Designing a nanobody against a MarR family regulator

The target, a MarR family regulator from Chromatiaceae (possibly one domain of it): MKAIIEIAHAGRVFDAALADLAAGGNADYVLSFESAHTLFSDITPVRLDLLNALARLGPCRVEALAQAIRRSESSVQSDSRRLVELGLIERGDDGRLQVPFETLEIHMTLASAA

The starting nanobody: QVQLQESGGGLVQAGGSLRLSCAASGRTSSNYDMGWFRQAPGKEREFVAAISGSGSDTNYADSVKGRFTISRDNAKNTVYLQMNSLKPEDTAVYYCAALVPLSRDINGIYWGQGTQVTVSS

Predicted complex (target, then binder):
């Protein structure tokens, strides 16, 4: 299972460009941002580090994750909550967080004609 | 999270018809834009048809126009693909997809597990 993060126009019925991106792999989830500004405002280096640490650690609660990465529980709770809202982390009924993907790719298509 | 479950696939003879269904569950309080894609063995996944959340806008790949019809029943959170005049080249795994707005500028796209359609000559 693969997640793809991309920059693409939102609010559309599916178009050929989105279909081509998904068809290029076996991605089960595509997270689409309308701009690079929005993308990197949410997908920060600190949050990517958290995501990778959680993937290594396996399912765990915020408290254990915070201890493992030596961050405050409040800051880890905030970042993990946002990653859950973005669909990049899953929260189980027991409150344990986990990463549902084996791979994460970030794709950015550069403008060809202004 | 949104989960999508396709059904209605199977074996059908050329010229025949099938109706695929895709039921959405999980975070389903909104009407999502939804679509159908297909992937034949050894080929890339390709767009088939899409329908807006309201049902008012549809779009089709050129290869299926006039033969396939996408529709939805929002009371059931279900999208349908009526496939008529089927050809052997329509043989593929058919995937449902949903475009889920997460915020103003951010969308998640969820994929179903797929249902096999086989058209024999």
């Amino acid at each position: 299972m693969k997640a793809i993060i991309e920059i693409a126009h939102a609010g559309r019925v599916f178009d050929a460009a989105l279909a081509d991106l998904a068809a290029g792999g076996n991605a089960d989830y595509v997270l689409s941002f309308e701009s690079a500004h929005t993308l990197f405002s949410d997908i920060t280096p600190v949050r990517l580090d958290l995501l990778n640490a959680l993937a290594r650690l396996g399912p765990c609660r915020v408290e254990a994750l915070a201890q493992a990465i030596r961050r405050s529980e409040s800051s880890v709770q905030s970042d993990s909550r946002r990653l859950v809202e973005l669909g990049l982390i899953e929260r189980g009924d027991d409150g344990r967080l986990q990463v549902p993907f084996e791979t994460l790719e970030i794709h950015m298509t550069l403008a060809s004609a202004a | 999270q949104v989960q999508l479950q396709e059904s209605g696939g199977g074996l059908v003879q050329a010229g025949g018809s099938l109706r695929l269904s895709c039921a959405a569950s999980g975070r389903t309080s909104s009407n999502y834009d939804m679509g159908w894609f297909r992937q034949a063995p050894g080929k890339e996944r390709e767009f088939v048809a899409a329908i807006s959340g309201s049902g008012s806008d549809t779009n089709y790949a050129d290869s299926v126009k006039g033969r396939f019809t996408i529709s939805r029943d929002n009371a059931k959170n279900t999208v349908y693909l009526q496939m008529n005049s089927l050809k052997p080249e329509d043989t593929a795994v058919y995937y449902c997809a949903a475009l889920v707005p997460l915020s103003r500028d951010i969308n998640g796209i969820y994929w179903g597990q797929g249902t096999q359609v086989t058209v024999s000559s």

At the starting site, the binder's CDR3 runs along a target strand, pairing backbones with target V30, S32 and the adjoining E34. Binder F37, A50 and L99 gather around target F14, on a helix, while binder L102 and I106 meet target L86. Numbering is sequential along each chain, not an antibody scheme, and residues below are the binder's unless marked as the target's. Nothing was measured: all structures and outcomes are computed predictions. The starting design is the first running best.

Round 1. Is the variant with D33N in CDR1 and D105I in CDR3 predicted to bind more or less avidly than the running best? Result: Much less avidly. D33 only grazes target F14, while D105 forms a backbone hydrogen bond with target E34 despite their like charges. The variant has no reliable pose, so neither replacement can be singled out.

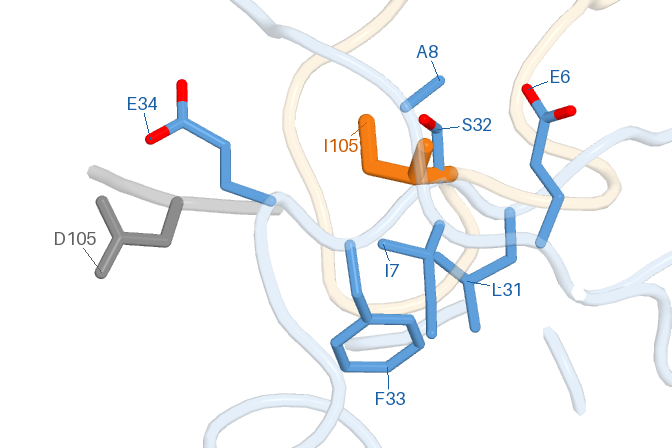
D105I, with the variant laid onto the earlier pose near target S32, F33 and E34; the old side chain is gray, the new one orange and target residues blue. Throughout, dashed lines are the polar contacts of just the one model drawn; the discussion ignores those that don't recur across predictions.

Round 2. What's the predicted binding verdict on D105H with I109S, both in CDR3? Result: Unfavorable, with far weaker binding. Both original residues pair with the target backbone, and I109 also rests against target V30. Serine gives up that hydrophobic surface, a plausible cost, but the variant cannot be placed with confidence.

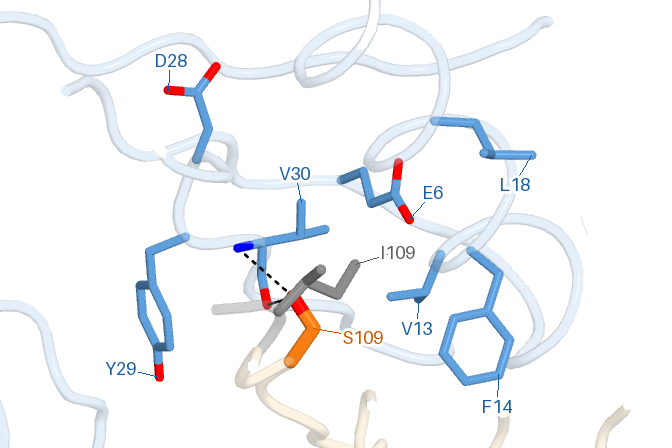
I109S with target V13, F14 and V30.

Round 3. Does the variant with L102S and I106V in CDR3 at least match the running best in predicted binding? Result: No, it falls short. L102 touches target L86, and I106 nestles among target L31, F33, T38 and L86. No dependable pose emerges, but shrinking both side chains probably leaves this largely hydrophobic patch underfilled.

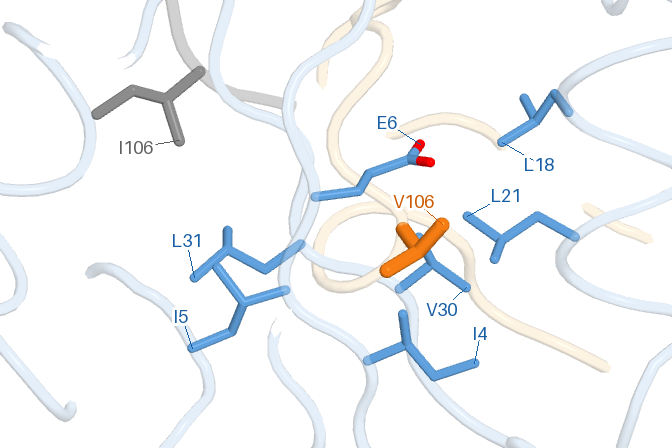
I106V, with the variant laid onto the earlier pose near target L18, V30 and L31.

Round 4. Should G108V in CDR3 make modelled binding tighter or looser? Result: Looser. G108 skims target Y29, V30 and L31, between two residues that pair with the strand. The variant's placement is uncertain; a branched side chain may crowd this stretch or distort its backbone.

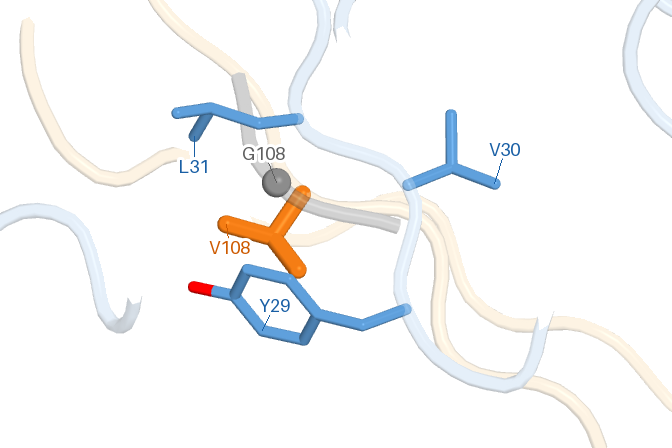
G108V with target Y29, V30 and L31.

Round 5. What's the computed verdict on R104P in CDR3? Result: Favorable, with stronger binding, and R104P joins the running best. Arginine and proline alike only brush target E34, so the contacts do not explain the gain. Proline may help hold the loop in a suitable shape.

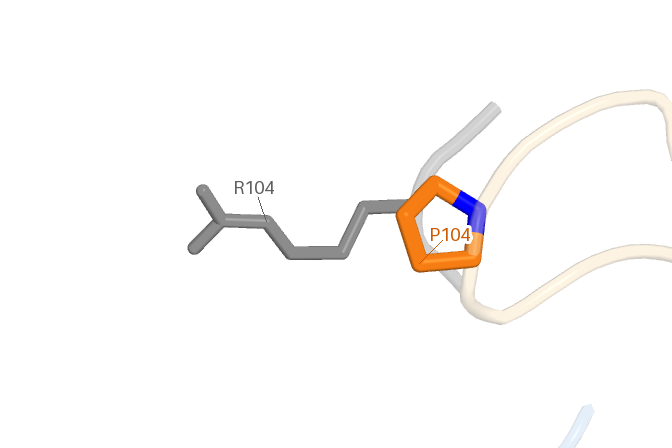
R104P, with no target residue close enough to be drawn.

Round 6. The bar is the running best's predicted affinity. Does I106W clear it? Result: No, it falls far short. Isoleucine fits against target F33, T38 and L86, whereas the tryptophan variant finds no convincing pose. The large ring is probably too much for this space.

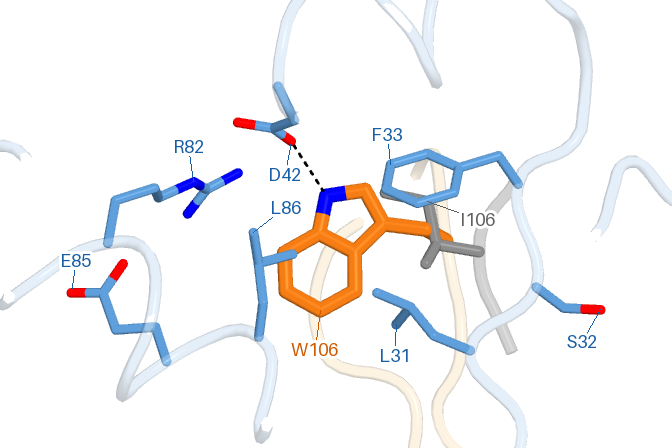
I106W with target L31, F33, D42 and L86.

Round 7. Is the variant with D105T and Y110T in CDR3 expected to bind more or less avidly? Result: Far less avidly. D105 pairs with target E34, and Y110 lies against target Y29. Threonine removes the charge from one and the aromatic ring from the other, but the unreliable pose cannot show which matters.

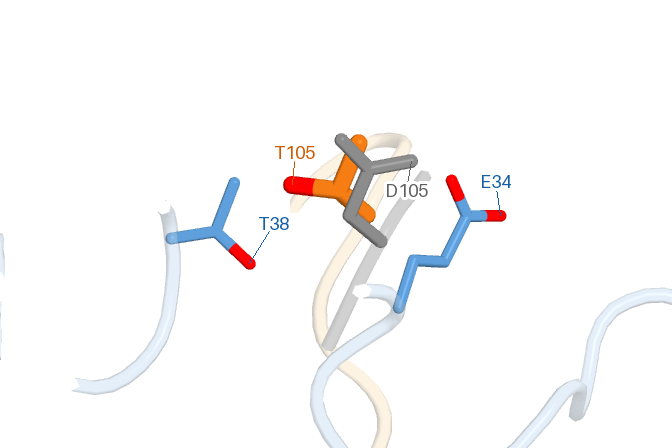
D105T with target E34 and T38.

Round 8. What's the predicted verdict on G35R in CDR1 with D105G? Result: Favorable, with stronger binding, and both are carried forward. G35 has no steady contact, but R35 reaches target F14, where arginine's long chain and flat tip can suit an aromatic ring. G105 keeps the backbone bond to target E34 without the like charge. Framework E44 and R45 gain contacts with target A22, L18 and L21, while A50 leaves target F14 and I109 stops packing against target V30. Either replacement could be responsible.

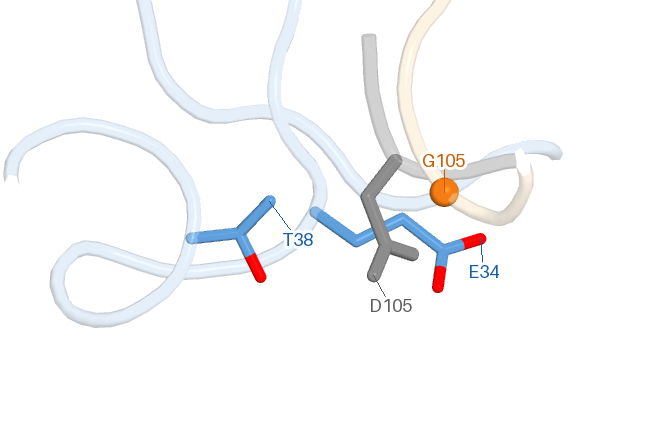
D105G with target E34 and T38.

Round 9. Does I106H equal or beat the running best in modelled affinity? Result: No, it falls well short. Histidine keeps isoleucine's contacts with target F33 and L86 and adds a hydrogen bond to target D42. That bond apparently cannot repay putting a polar ring where an aliphatic side chain fits.

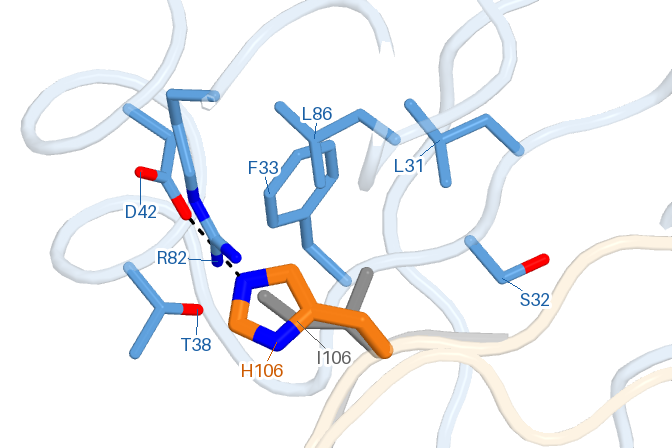
I106H with target F33, D42 and L86.

Round 10. Are G105N and Y110L together predicted to tighten or loosen binding? Result: They loosen it. N105 keeps the backbone bond and adds packing against target E34, and L110 still meets target Y29, though without a ring. Elsewhere, S103 loses a hydrogen bond to target R82. The cost cannot be assigned to one replacement.

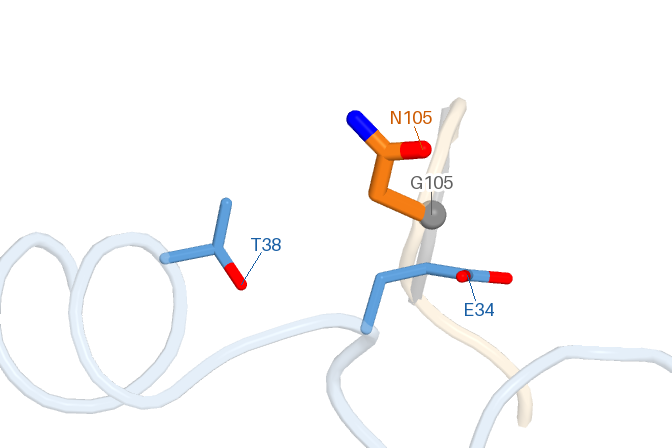
G105N with target E34 and T38.

Round 11. What's the computed verdict on N107K with I109T in CDR3? Result: Unfavorable, with weaker binding. The backbone bonds to target S32 and V30 survive, but the pose shifts. T109 touches target L18 instead of isoleucine's partners, target V13 and F14. K107 meets target F14 as F37 leaves it, and R35 forms a salt bridge with target D15. The new contacts seem a poor trade for the old hydrophobic packing.

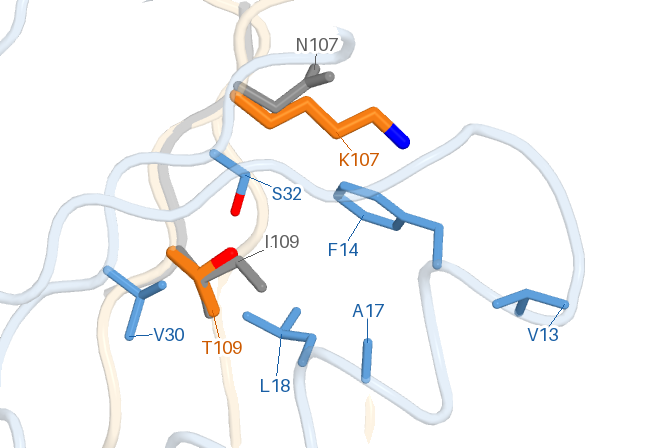
I109T and N107K with target V13, F14, L18, V30 and S32.

Round 12. Does the variant with R35L and, in CDR3, L99I reach the running best's predicted affinity? Result: No, it falls short. R35 and L99 both lie against target F14. In the shifted pose, L35 barely reaches target L18 and L21, I99 moves to target V13, and F37 also leaves target F14. Breaking up the cluster around that ring is a likely cause.

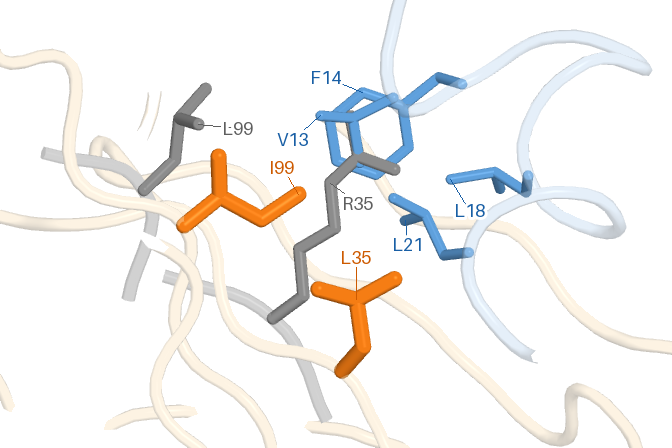
L99I and R35L with target V13, F14, L18 and L21.

Round 13. Is the variant with R35V and G105K expected to bind more or less avidly? Result: Less avidly. K105 keeps the backbone bond and leans on target E34, but forms no salt bridge despite its opposite charge. The binder shifts, V35 meets target L18 rather than target F14, and F37 again loses that ring, which may explain the decline.

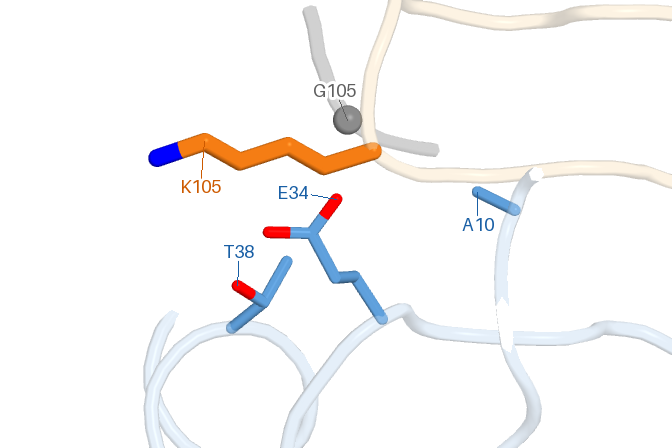
G105K with target A10, E34 and T38.

Round 14. What's the predicted verdict on L102M with N107K? Result: Favorable, with stronger binding, and both enter the running best. M102 keeps leucine's contact with target L86, and K107 keeps the backbone bond to target S32. I106 regains target L31, and Q1 forms a hydrogen bond to the backbone of target I89. Neither replacement earns sole credit, but lysine's tolerance here suggests that I109T was the liability in round 11.

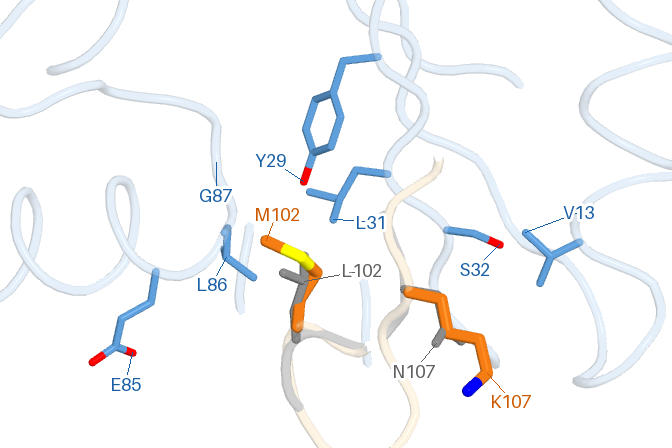
L102M and N107K with target L31, S32 and L86.

Round 15. Does G105P at least match the running best in computed binding? Result: No, it falls far short. Proline touches target E34, but glycine's backbone bond to it is gone, plausibly because proline has no amide hydrogen to donate. The pose shifts, pulling R35 and F37 off target F14.

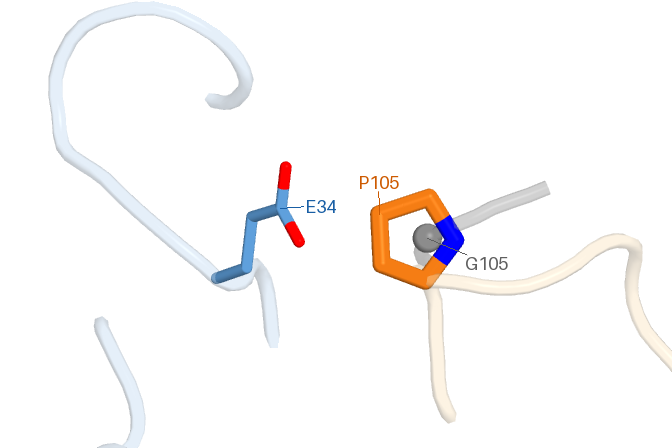
G105P with target E34.

Round 16. Should I109F make predicted binding tighter or looser? Result: Much looser. Phenylalanine retains the contacts with target V13 and F14 and the backbone bond to target V30, and adds packing against target A17 and V30. However, A97 loses target F14 and Q1 loses its bond to target I89. The bulkier ring may unsettle the surrounding fit.

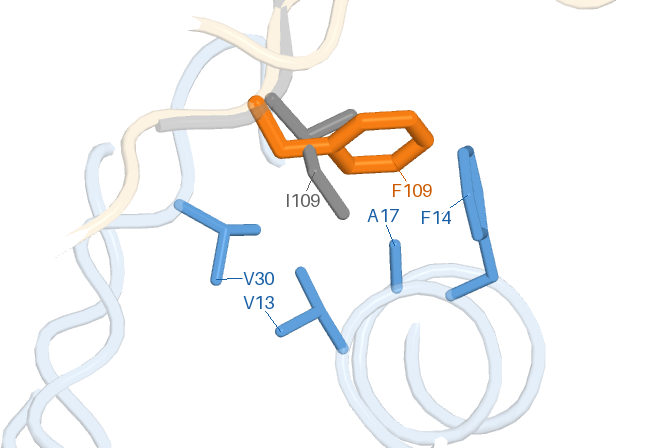
I109F with target V13, F14, A17 and V30.

Round 17. What's the modelled verdict on R35G? Result: Unfavorable, with far weaker binding. Glycine scarcely touches target F14, which arginine covers. R45 loses target L18, and I109 slips from target V13 and F14 to target V30. This lone reversal shows that arginine matters to the prediction, probably by seating the binder against the helix.

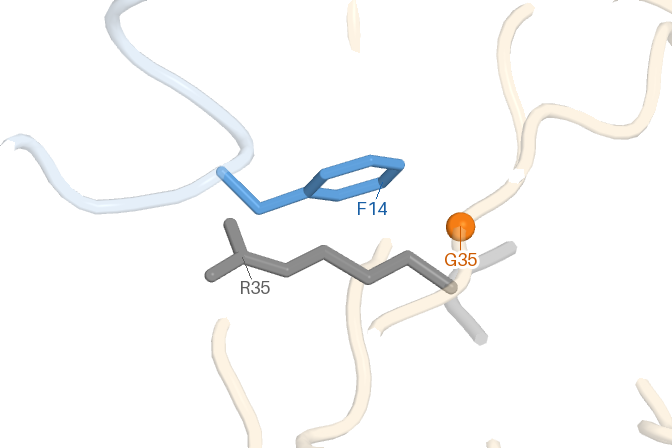
R35G with target F14.

The overall best is the round 14 design, with G35R, L102M, R104P, D105G and N107K. Its interface is modelled confidently, and it is predicted to bind far better than the start.

Its sequence: QVQLQESGGGLVQAGGSLRLSCAASGRTSSNYDMRWFRQAPGKEREFVAAISGSGSDTNYADSVKGRFTISRDNAKNTVYLQMNSLKPEDTAVYYCAALVPMSPGIKGIYWGQGTQVTVSS

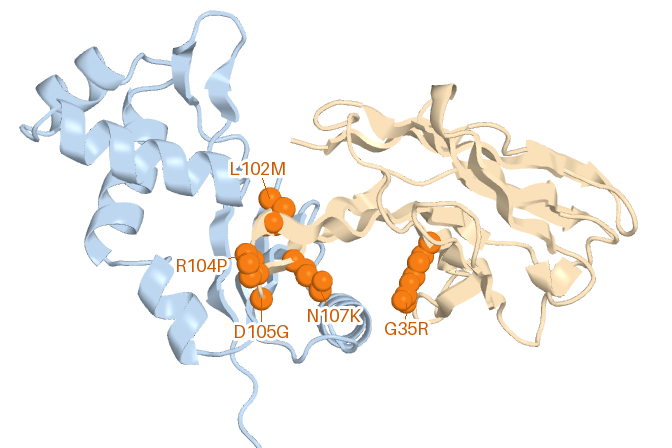
The whole final complex, with the target pale blue, the binder pale orange and side chains that differ from the start as orange spheres.

The predictions favor a binder that surrounds target F14 while pairing with the neighboring strand. R35, F37, A97, L99, I109 and W111 enclose that ring, and F37 and R45 cover target L18. Position 35 does best with arginine's reach; designs with shorter residues there fare worse.

Along the strand, G105, K107, I109 and W111 make backbone bonds with target E34, S32, V30 and D28. The favored choices are glycine at 105 and 108, with proline at 104 but not at 105. Positions 106 and 109 prefer isoleucine's medium-sized hydrophobic side chain. Methionine at 102 suits target L86 and tyrosine at 110 suits target Y29, though neither was tested alone.

The predictions argue against bulky or polar rings at 106, phenylalanine at 109 and valine at 108, and against any added contact that comes at the price of the packing around target F14.